# Side-chain preferences of a minibinder against an IclR family domain

An exposed β-strand flanked by aromatic, aliphatic and polar residues poses a mixed chemical problem: a binder must satisfy hydrogen-bonding groups and cover nonpolar surface at the same time. Here that site belongs to an IclR family transcriptional regulator domain-containing protein from Fusobacteriaceae.

Target sequence, possibly a single domain: MKALYIYLEELSLKFKETFKVSVFDKNKIRVIASVESNDYYKITVPENAIFPLHAGAASKILICQLTEKKLNSLLPETLPKYTENTITSRDILKKELFKVNIKKIAFDNMEHSNTISAVAIPIYDKNNKIIAALSCPFFSNNTNESHINEIIIAMKDISEKISTTLINMSF

Starting minibinder, 83 residues: MTKKEKEIKKFVNENLTQFTPEQRKKILKLALELAKKGLAEFKIRKDKKGREYKALMLELRPDPEEGPIYIYFQSKIYLEELN

Co-folded model of the target and the binder:
């Protein structure tokens, strides 16, 4: 667990953003580690916070490889609306998840909150199975594409170390 | 406009000058909307050195069973500097 926080803190200090690791646990998206930015504004995501399955970057990463049968059991045909950008159709969500599973990058474009966007990547085990999502929520109106691209690269660069840490923690 | 809403407006104008005027307007709009729902509060927080500062806390909770996410906007000065 301490090593996981060291990696998140490295990312947070470099980019002045919040970084978190989430898992799919008991059919819910649960945050297992979070390090808030060290800046004049902070996005804080408490440990054990629960996110909706359909409106979050980490959520999309964690459910993108679920079978259609499993998705139908977890999600109604019409999904709760949080913002004008929320995906509210299960069928449309499945199309988005298909794209996420190809690209291995997910975005939340103000789909959960009108003010926060996020980017997420998968963390894999030894068998290339997704075991967690590494994600960065950020204030939507203070974003540039270059900054987000650098974050994605850095998250990918550290992802194997995070994977090793999670596997060694015997989840 | 309520007393809390006036305090929020003053705080944003005085403390969030690192943001552009357009960004501050959007932050203020969000803060006032959340204040009407009881989801905006002033908090005292500490930095890593234990110094106390005032922060505007916004709680983002679109569903009772989900979240929360908090946004903290930190004051420009620490409480010890007010005297």
């Amino acid at each position: 667990m301490k090593a996981l926080y060291i990696y998140l803190e490295e990312l947070s200090l470099k980019f002045k953003e919040t970084f978190k690791v989430s898992v799919f646990d008991k059919n819910k998206i649960r945050v297992i580690a979070s390090v808030e930015s060290n800046d004049y504004y902070k996005i804080t995501v408490p440990e054990n916070a629960i996110f909706p399955l359909h409106a979050g970057a980490a959520s999309k990463i964690l459910i993108c490889q679920l079978t259609e049968k499993k998705l139908n059991s977890l999600l109604p045909e019409t999904l709760p609306k949080y913002t004008e950008n929320t995906i509210t159709s299960r069928d449309i969500l499945k199309k988005e998840l298909f794209k996420v599973n190809i690209k291995k990058i997910a975005f939340d474009n103000m789909e959960h909150s009108n003010t926060i966007s996020a980017v997420a990547i998968p963390i894999y085990d030894k068998n290339n199975k997704i075991i967690a999502a590494l994600s960065c929520p950020f204030f939507s109106n203070n974003t540039n594409e270059s900054h987000i691209n650098e974050i994605i690269i850095a998250m990918k660069d550290i992802s194997e170390k995070i994977s090793t840490t999670l596997i060694n923690m015997s989840f | 406009m309520t007393k809390k809403e006036k305090e929020i407006k003053k705080f944003v104008n005085e403390n969030l000058t690192q943001f552009t005027p357009e960004q501050r307007k959007k932050i203020l709009k969000l803060a006032l909307e959340l204040a009407k729902k009881g989801l905006a509060e002033f908090k005292i927080r500490k930095d890593k050195k234990g110094r106390e500062y005032k922060a505007l806390m916004l709680e983002l909770r679109p569903d009772p069973e989900e979240g929360p996410i908090y946004i903290y906007f930190q004051s420009k000065i620490y409480l010890e500097e007010l005297n």

All structures and binding outcomes here are computer predictions, not measurements. Each variant mutates the template, the best binder so far, which is replaced only when a variant ranks higher.

## 1. I27F and Y70T

Binder Ile27, in helix 2, contacts target Phe139, while Tyr70, in strand 3, pairs with the backbone of target Thr44 and rests against Pro46. The variant ranks lower. Phe27 finds no stable partner, and Thr70 retains only Pro46. The binder shifts and loses backbone bonds to target Tyr40, Lys42 and Thr44, which probably explains the decline.

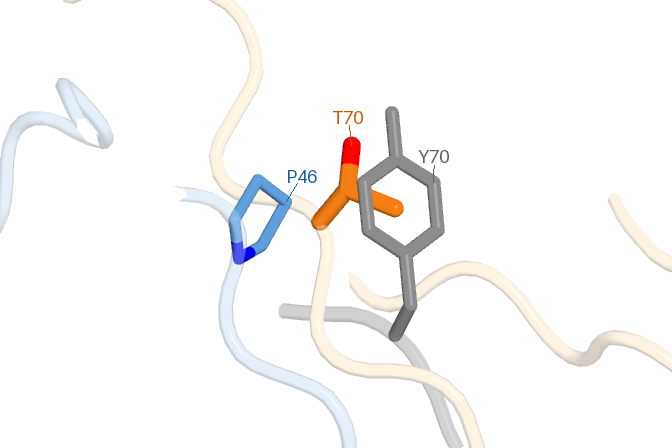
Y70T near target Pro46, with the old binder overlaid on the new pose (old side chain gray, new orange, target blue). Only one of the repeated predictions is pictured each time, with dashes for its possible hydrogen bonds; a bond that most other predictions lack is treated as absent in the text.

## 2. L30N and Q74D

Leu30 in binder helix 2 touches target Thr115, and Gln74 in strand 3 lies against target Tyr40, pairing with its backbone. Predicted binding is far worse. No reliable complex emerges, so contacts cannot explain the loss.

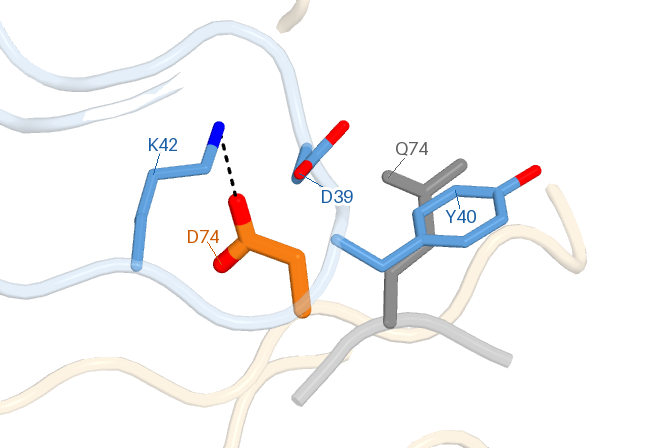
Q74D with target Asp39, Tyr40 and Lys42.

## 3. F19Y and I27V

The binder's loop residue Phe19 meets target Tyr41, and Ile27 meets target Phe139. The pair of mutations is computed to be unfavorable. Both contacts survive and Tyr19 also reaches target Asn142, leaving the cause unclear.

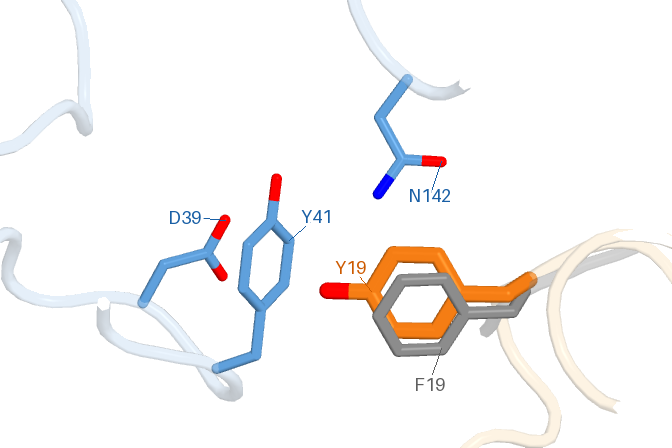
F19Y with target Asp39, Tyr41 and Asn142.

## 4. Q23S and I71Y

Binder Gln23, in helix 2, hydrogen-bonds to target Asn141 and Asn142, while Ile71, in strand 3, contacts target Ile116. This variant is predicted to bind worse. Tyr71 reaches target Ile43, Ile116 and Phe139 and bonds to Thr115, but Ser23 disengages and binder Leu30 loses Thr115. These losses may outweigh the ring's added contacts.

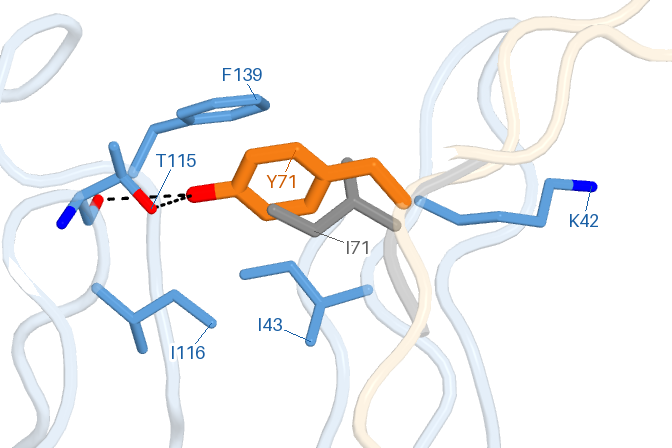
I71Y with target Ile43, Thr115, Ile116 and Phe139.

## 5. Q18H and E66F

In the binder's loops, Gln18 grazes target Tyr40, and Glu66 touches target Pro52 and hydrogen-bonds to Tyr82. The variant ranks higher and becomes the template. His18 settles against Tyr40, Phe66 covers target Ile50, Phe51 and Pro52, and binder Asp63 takes over the Tyr82 bond. A phenyl ring plausibly suits this nonpolar patch better than a carboxylate, although His18 may share the credit.

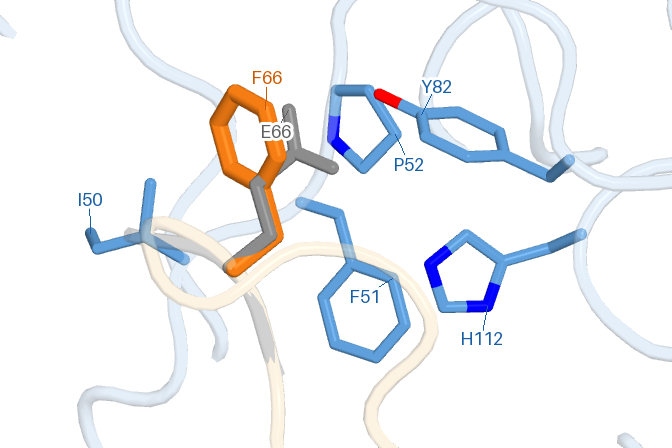
E66F with target Ile50, Phe51, Pro52 and Tyr82.

## 6. G67A and I71E

Gly67, in a binder loop, makes a backbone bond with target Ile50, and Ile71 now contacts target Ile116 and Phe139. The mutations are computed to be strongly unfavorable. The binder cannot be placed reliably. Burying a charge among nonpolar residues, or straining a loop that needs glycine, could be responsible.

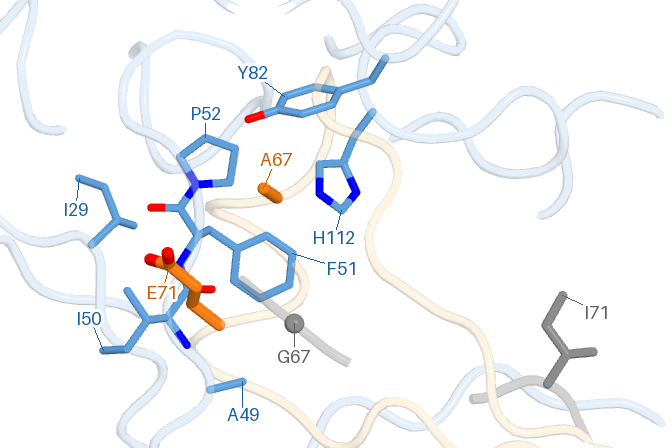
I71E and G67A overlaid on the earlier pose, with target Ile50, Phe51, Pro52 and His112.

## 7. Y70R and I71F

Binder Tyr70 engages target Thr44 and Pro46, while its neighbor Ile71 faces target Ile116 and Phe139. The variant ranks far lower. Arg70 keeps the Thr44 backbone bond but leaves Pro46, and Phe71 trades Ile116 for target Tyr41 and Ile43. The salt bridge from binder Arg45 to target Glu36 disappears, as do binder Pro62's contacts, suggesting that the disturbance spreads beyond the strand.

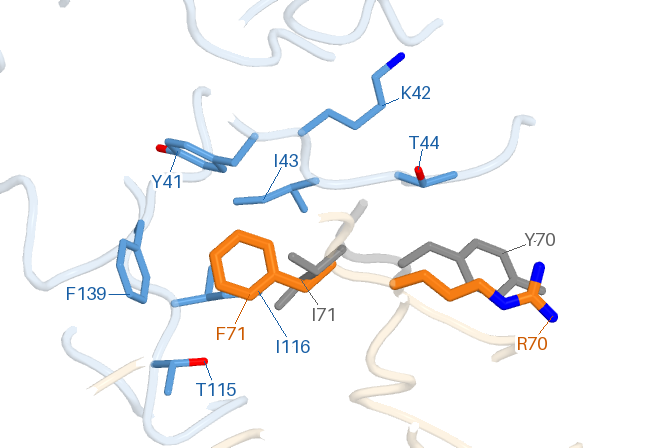
I71F and Y70R with target Tyr41, Ile43, Thr44 and Phe139.

## 8. F66P and Y70R

Binder Phe66 covers target Ile50 through Pro52, and Tyr70 meets target Thr44 and Pro46. Replacing both is predicted to weaken binding. Pro66 reaches only target Ala49, and Arg70 bonds to Thr44 without covering Pro46. Reduced nonpolar burial is a likely cause.

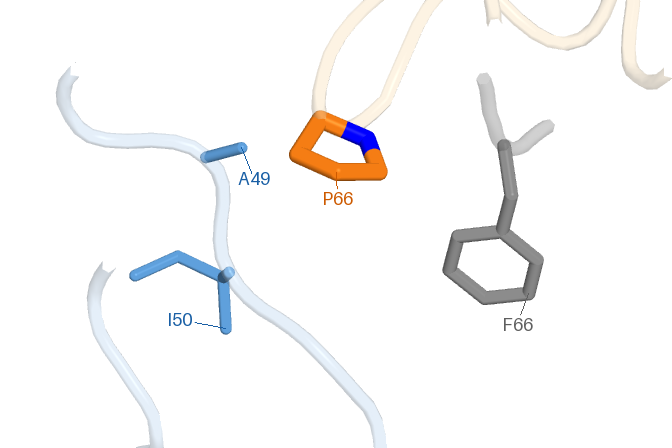
F66P with target Ala49 and Ile50, the old binder overlaid on the new pose.

## 9. L60A and P68A

Leu60, in binder strand 2, contacts target Ile116, and loop residue Pro68 lies against target Pro46. The double alanine variant ranks lower. Ala60 retains Ile116 and adds a backbone bond to target Ser113, but Ala68 only brushes Pro46. Binder Pro62 and Asp63 also lose interactions, so the loop may be less well supported.

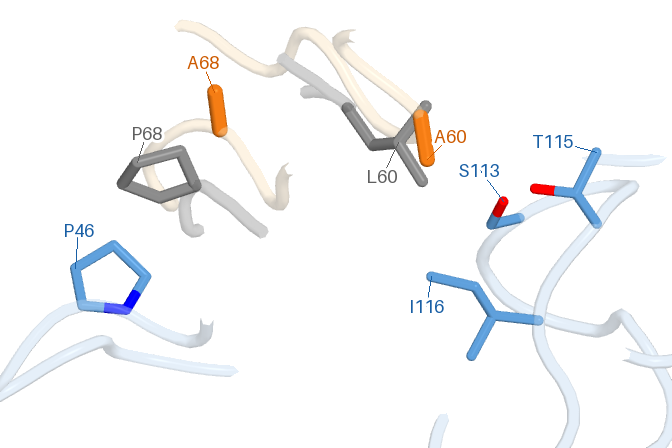
L60A and P68A with target Pro46, Ser113 and Ile116.

## 10. F66G and Q74Y

Binder Phe66 occupies the target's Ile50 to Pro52 patch, and Gln74 pairs with target Tyr40. The computed effect is unfavorable. Tyr74 keeps that pairing and spreads across target Asn38 through Lys42, whereas Gly66 hardly reaches the surface. The broader contact apparently cannot offset the uncovered patch and the loss of binder Arg45's salt bridge.

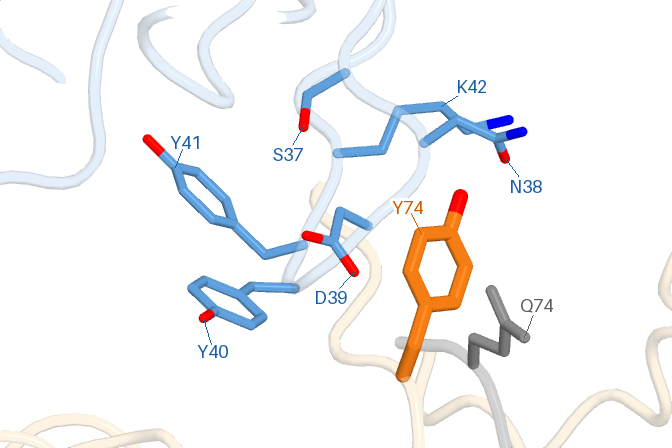
Q74Y with target Ser37 through Lys42.

## 11. F19V and I71H

The binder's Phe19 rests on target Tyr41, and its Ile71 on target Ile116 and Phe139. This variant is predicted to bind far worse. The binder shifts, Val19 has no lasting contact, and His71 makes only a backbone bond with target Thr44. Losing both hydrophobic anchors may let the strand slip.

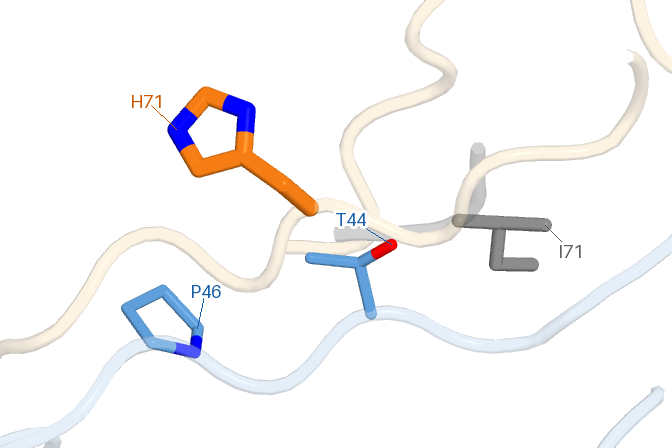
I71H with target Thr44 and Pro46, the old binder overlaid on the new pose.

## 12. K9E and K76D

Neither Lys9, in binder helix 1, nor Lys76, in a loop, touches the target consistently. Reversing both charges is computed to be favorable, and the mutations enter the template. The new residues also lack stable contacts, but binder His18 gains a hydrogen bond to target Tyr40, and binder Arg45 no longer sits near the like charge of target Lys42. The benefit may be indirect and electrostatic.

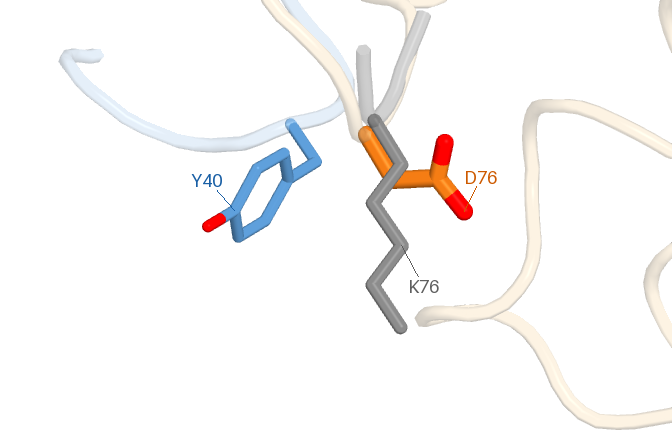
K76D with target Tyr40.

## 13. I69Q and Y70Q

In binder strand 3, Ile69 contacts target Val45, Phe51 and Ile116, and Tyr70 engages target Thr44 and Pro46. The variant ranks below the template. Gln69 touches target Ile43 and Ile116 but leaves Val45 and Phe51, while Gln70 keeps only its backbone bond. Polar amides probably match these nonpolar surfaces poorly.

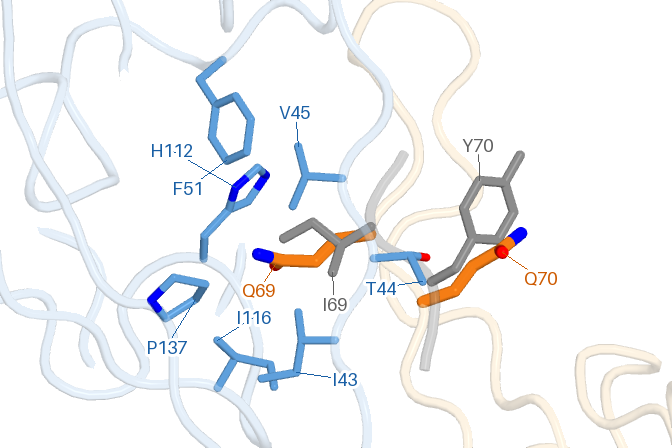
I69Q and Y70Q with target Ile43, Thr44, Val45, Phe51 and Ile116.

## 14. L60Y and D76E

Binder Leu60 touches target Ile116, while binder Asp76 has no regular partner. Predicted binding is essentially unchanged, and the template stays. Tyr60 contacts target His112 and Ser113, bonding to the His112 backbone, and Glu76 skims target Tyr40. These gains may balance lost interactions, including binder His18's bond to Tyr40.

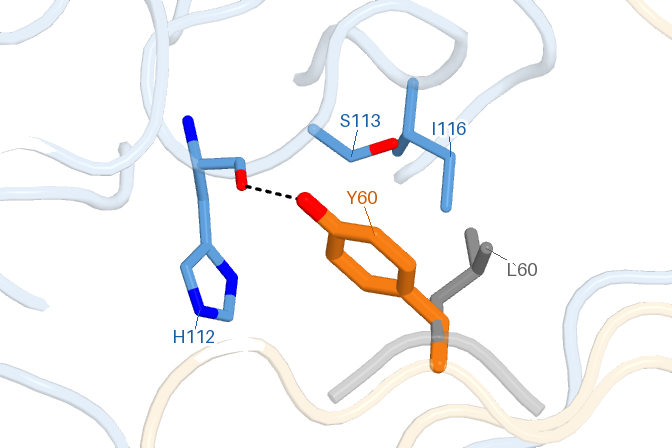
L60Y with target His112, Ser113 and Ile116.

## 15. F19W and F66E

Binder Phe19 lies against target Tyr40 and Tyr41, and Phe66 against target Ile50 through Pro52. The variant ranks much lower. Trp19 leaves Tyr40 and adds target Phe139 and Asn142. Glu66 bonds to target His112 but uncovers Ile50 and Phe51, consistent with a preference for phenylalanine here, though the bulky tryptophan may also contribute.

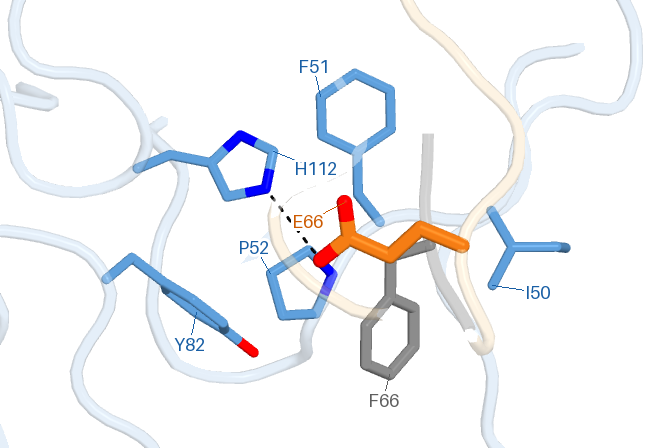
F66E with target Ile50, Phe51, Pro52 and His112.

## 16. K26E and L30Q

On binder helix 2, Lys26 just reaches target Asn141, and Leu30 contacts target Thr115. The variant is predicted to bind better and is carried forward. Glu26 and Gln30 each lie against and hydrogen-bond to those respective partners. Polar side chains seem to suit this polar rim, although neither mutation is tested alone.

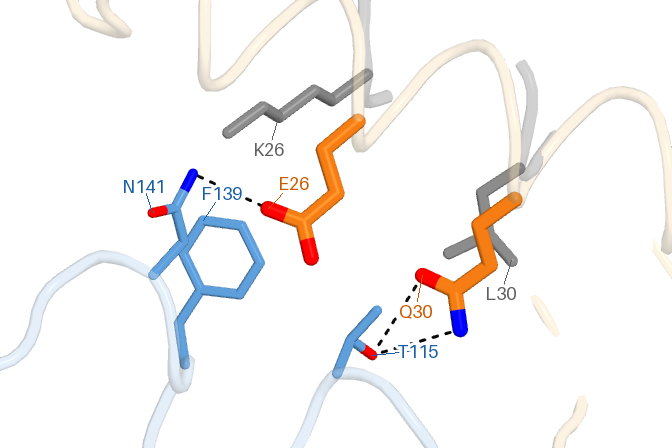
K26E and L30Q with target Thr115, Phe139 and Asn141.

## 17. E26I and K48H

Binder Glu26 bonds to target Asn141, and loop residue Lys48 forms a salt bridge with target Glu9. The variant ranks about level with the template, which is retained. Ile26 touches Asn141 without bonding, and His48 loses the bridge. Neither polar interaction appears essential, though a new contact between binder Phe19 and target Phe139 may compensate.

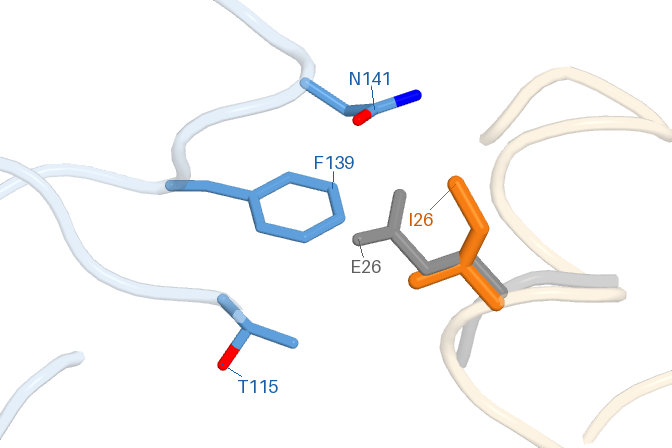
E26I with target Thr115, Phe139 and Asn141.

## 18. D63E and Y70K

Asp63, in a binder loop, hydrogen-bonds to target Tyr82, and Tyr70 meets target Thr44 and Pro46. Together the mutations are computed to be unfavorable. Glu63 touches Tyr82 without the bond, and Lys70 keeps its backbone pairing but loses Pro46. Either loss could account for the result.

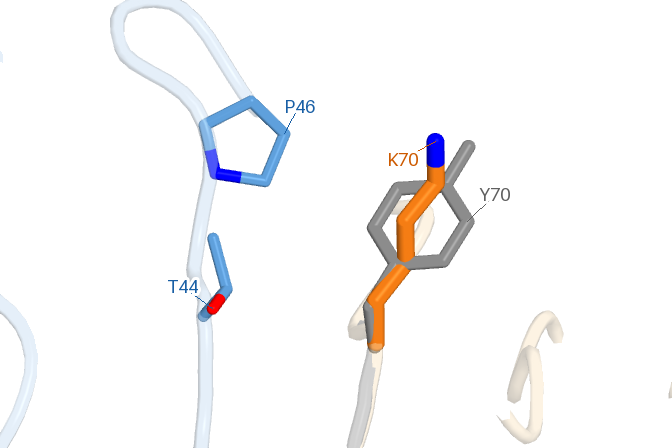
Y70K with target Thr44 and Pro46.

## Final design and target preferences

Variant 16 is the best overall, carrying K9E, Q18H, K26E, L30Q, E66F and K76D. It ranks far above the starting design, and its interface is predicted with confidence.

Final sequence: MTKKEKEIEKFVNENLTHFTPEQRKEILKQALELAKKGLAEFKIRKDKKGREYKALMLELRPDPEFGPIYIYFQSDIYLEELN

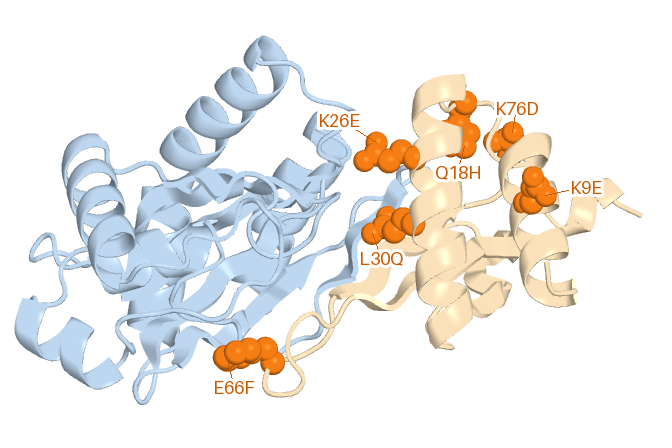
The final complex, with the target pale blue, the binder pale orange and side chains that differ from the start as orange spheres.

The predictions favor a binder whose residues 70, 72 and 74 pair with the backbone of target Thr44, Lys42 and Tyr40, while binder Gly67 bonds to target Ile50. Around this framework they favor aliphatic Ile69 and Ile71 on the surface formed by target Val45, Phe51 and Ile116. Rings are preferred nearby: binder Phe66 over target Ile50 through Pro52, Tyr70 on target Pro46, and His18 and Phe19 on target Tyr40 and Tyr41. At the rim, the favored design bonds Gln30 to target Thr115 and Asp63 to target Tyr82, and it carries acids in place of lysines at binder positions 9 and 76. Positions 26, 48 and 60 tolerate some change.

Because the mutations come in pairs, preferences at individual positions remain inferences. With that limit, the predictions argue against polar or aromatic replacements for binder Ile71, against replacing Phe19, Phe66 or Tyr70, and against adding contacts at the expense of existing nonpolar cover.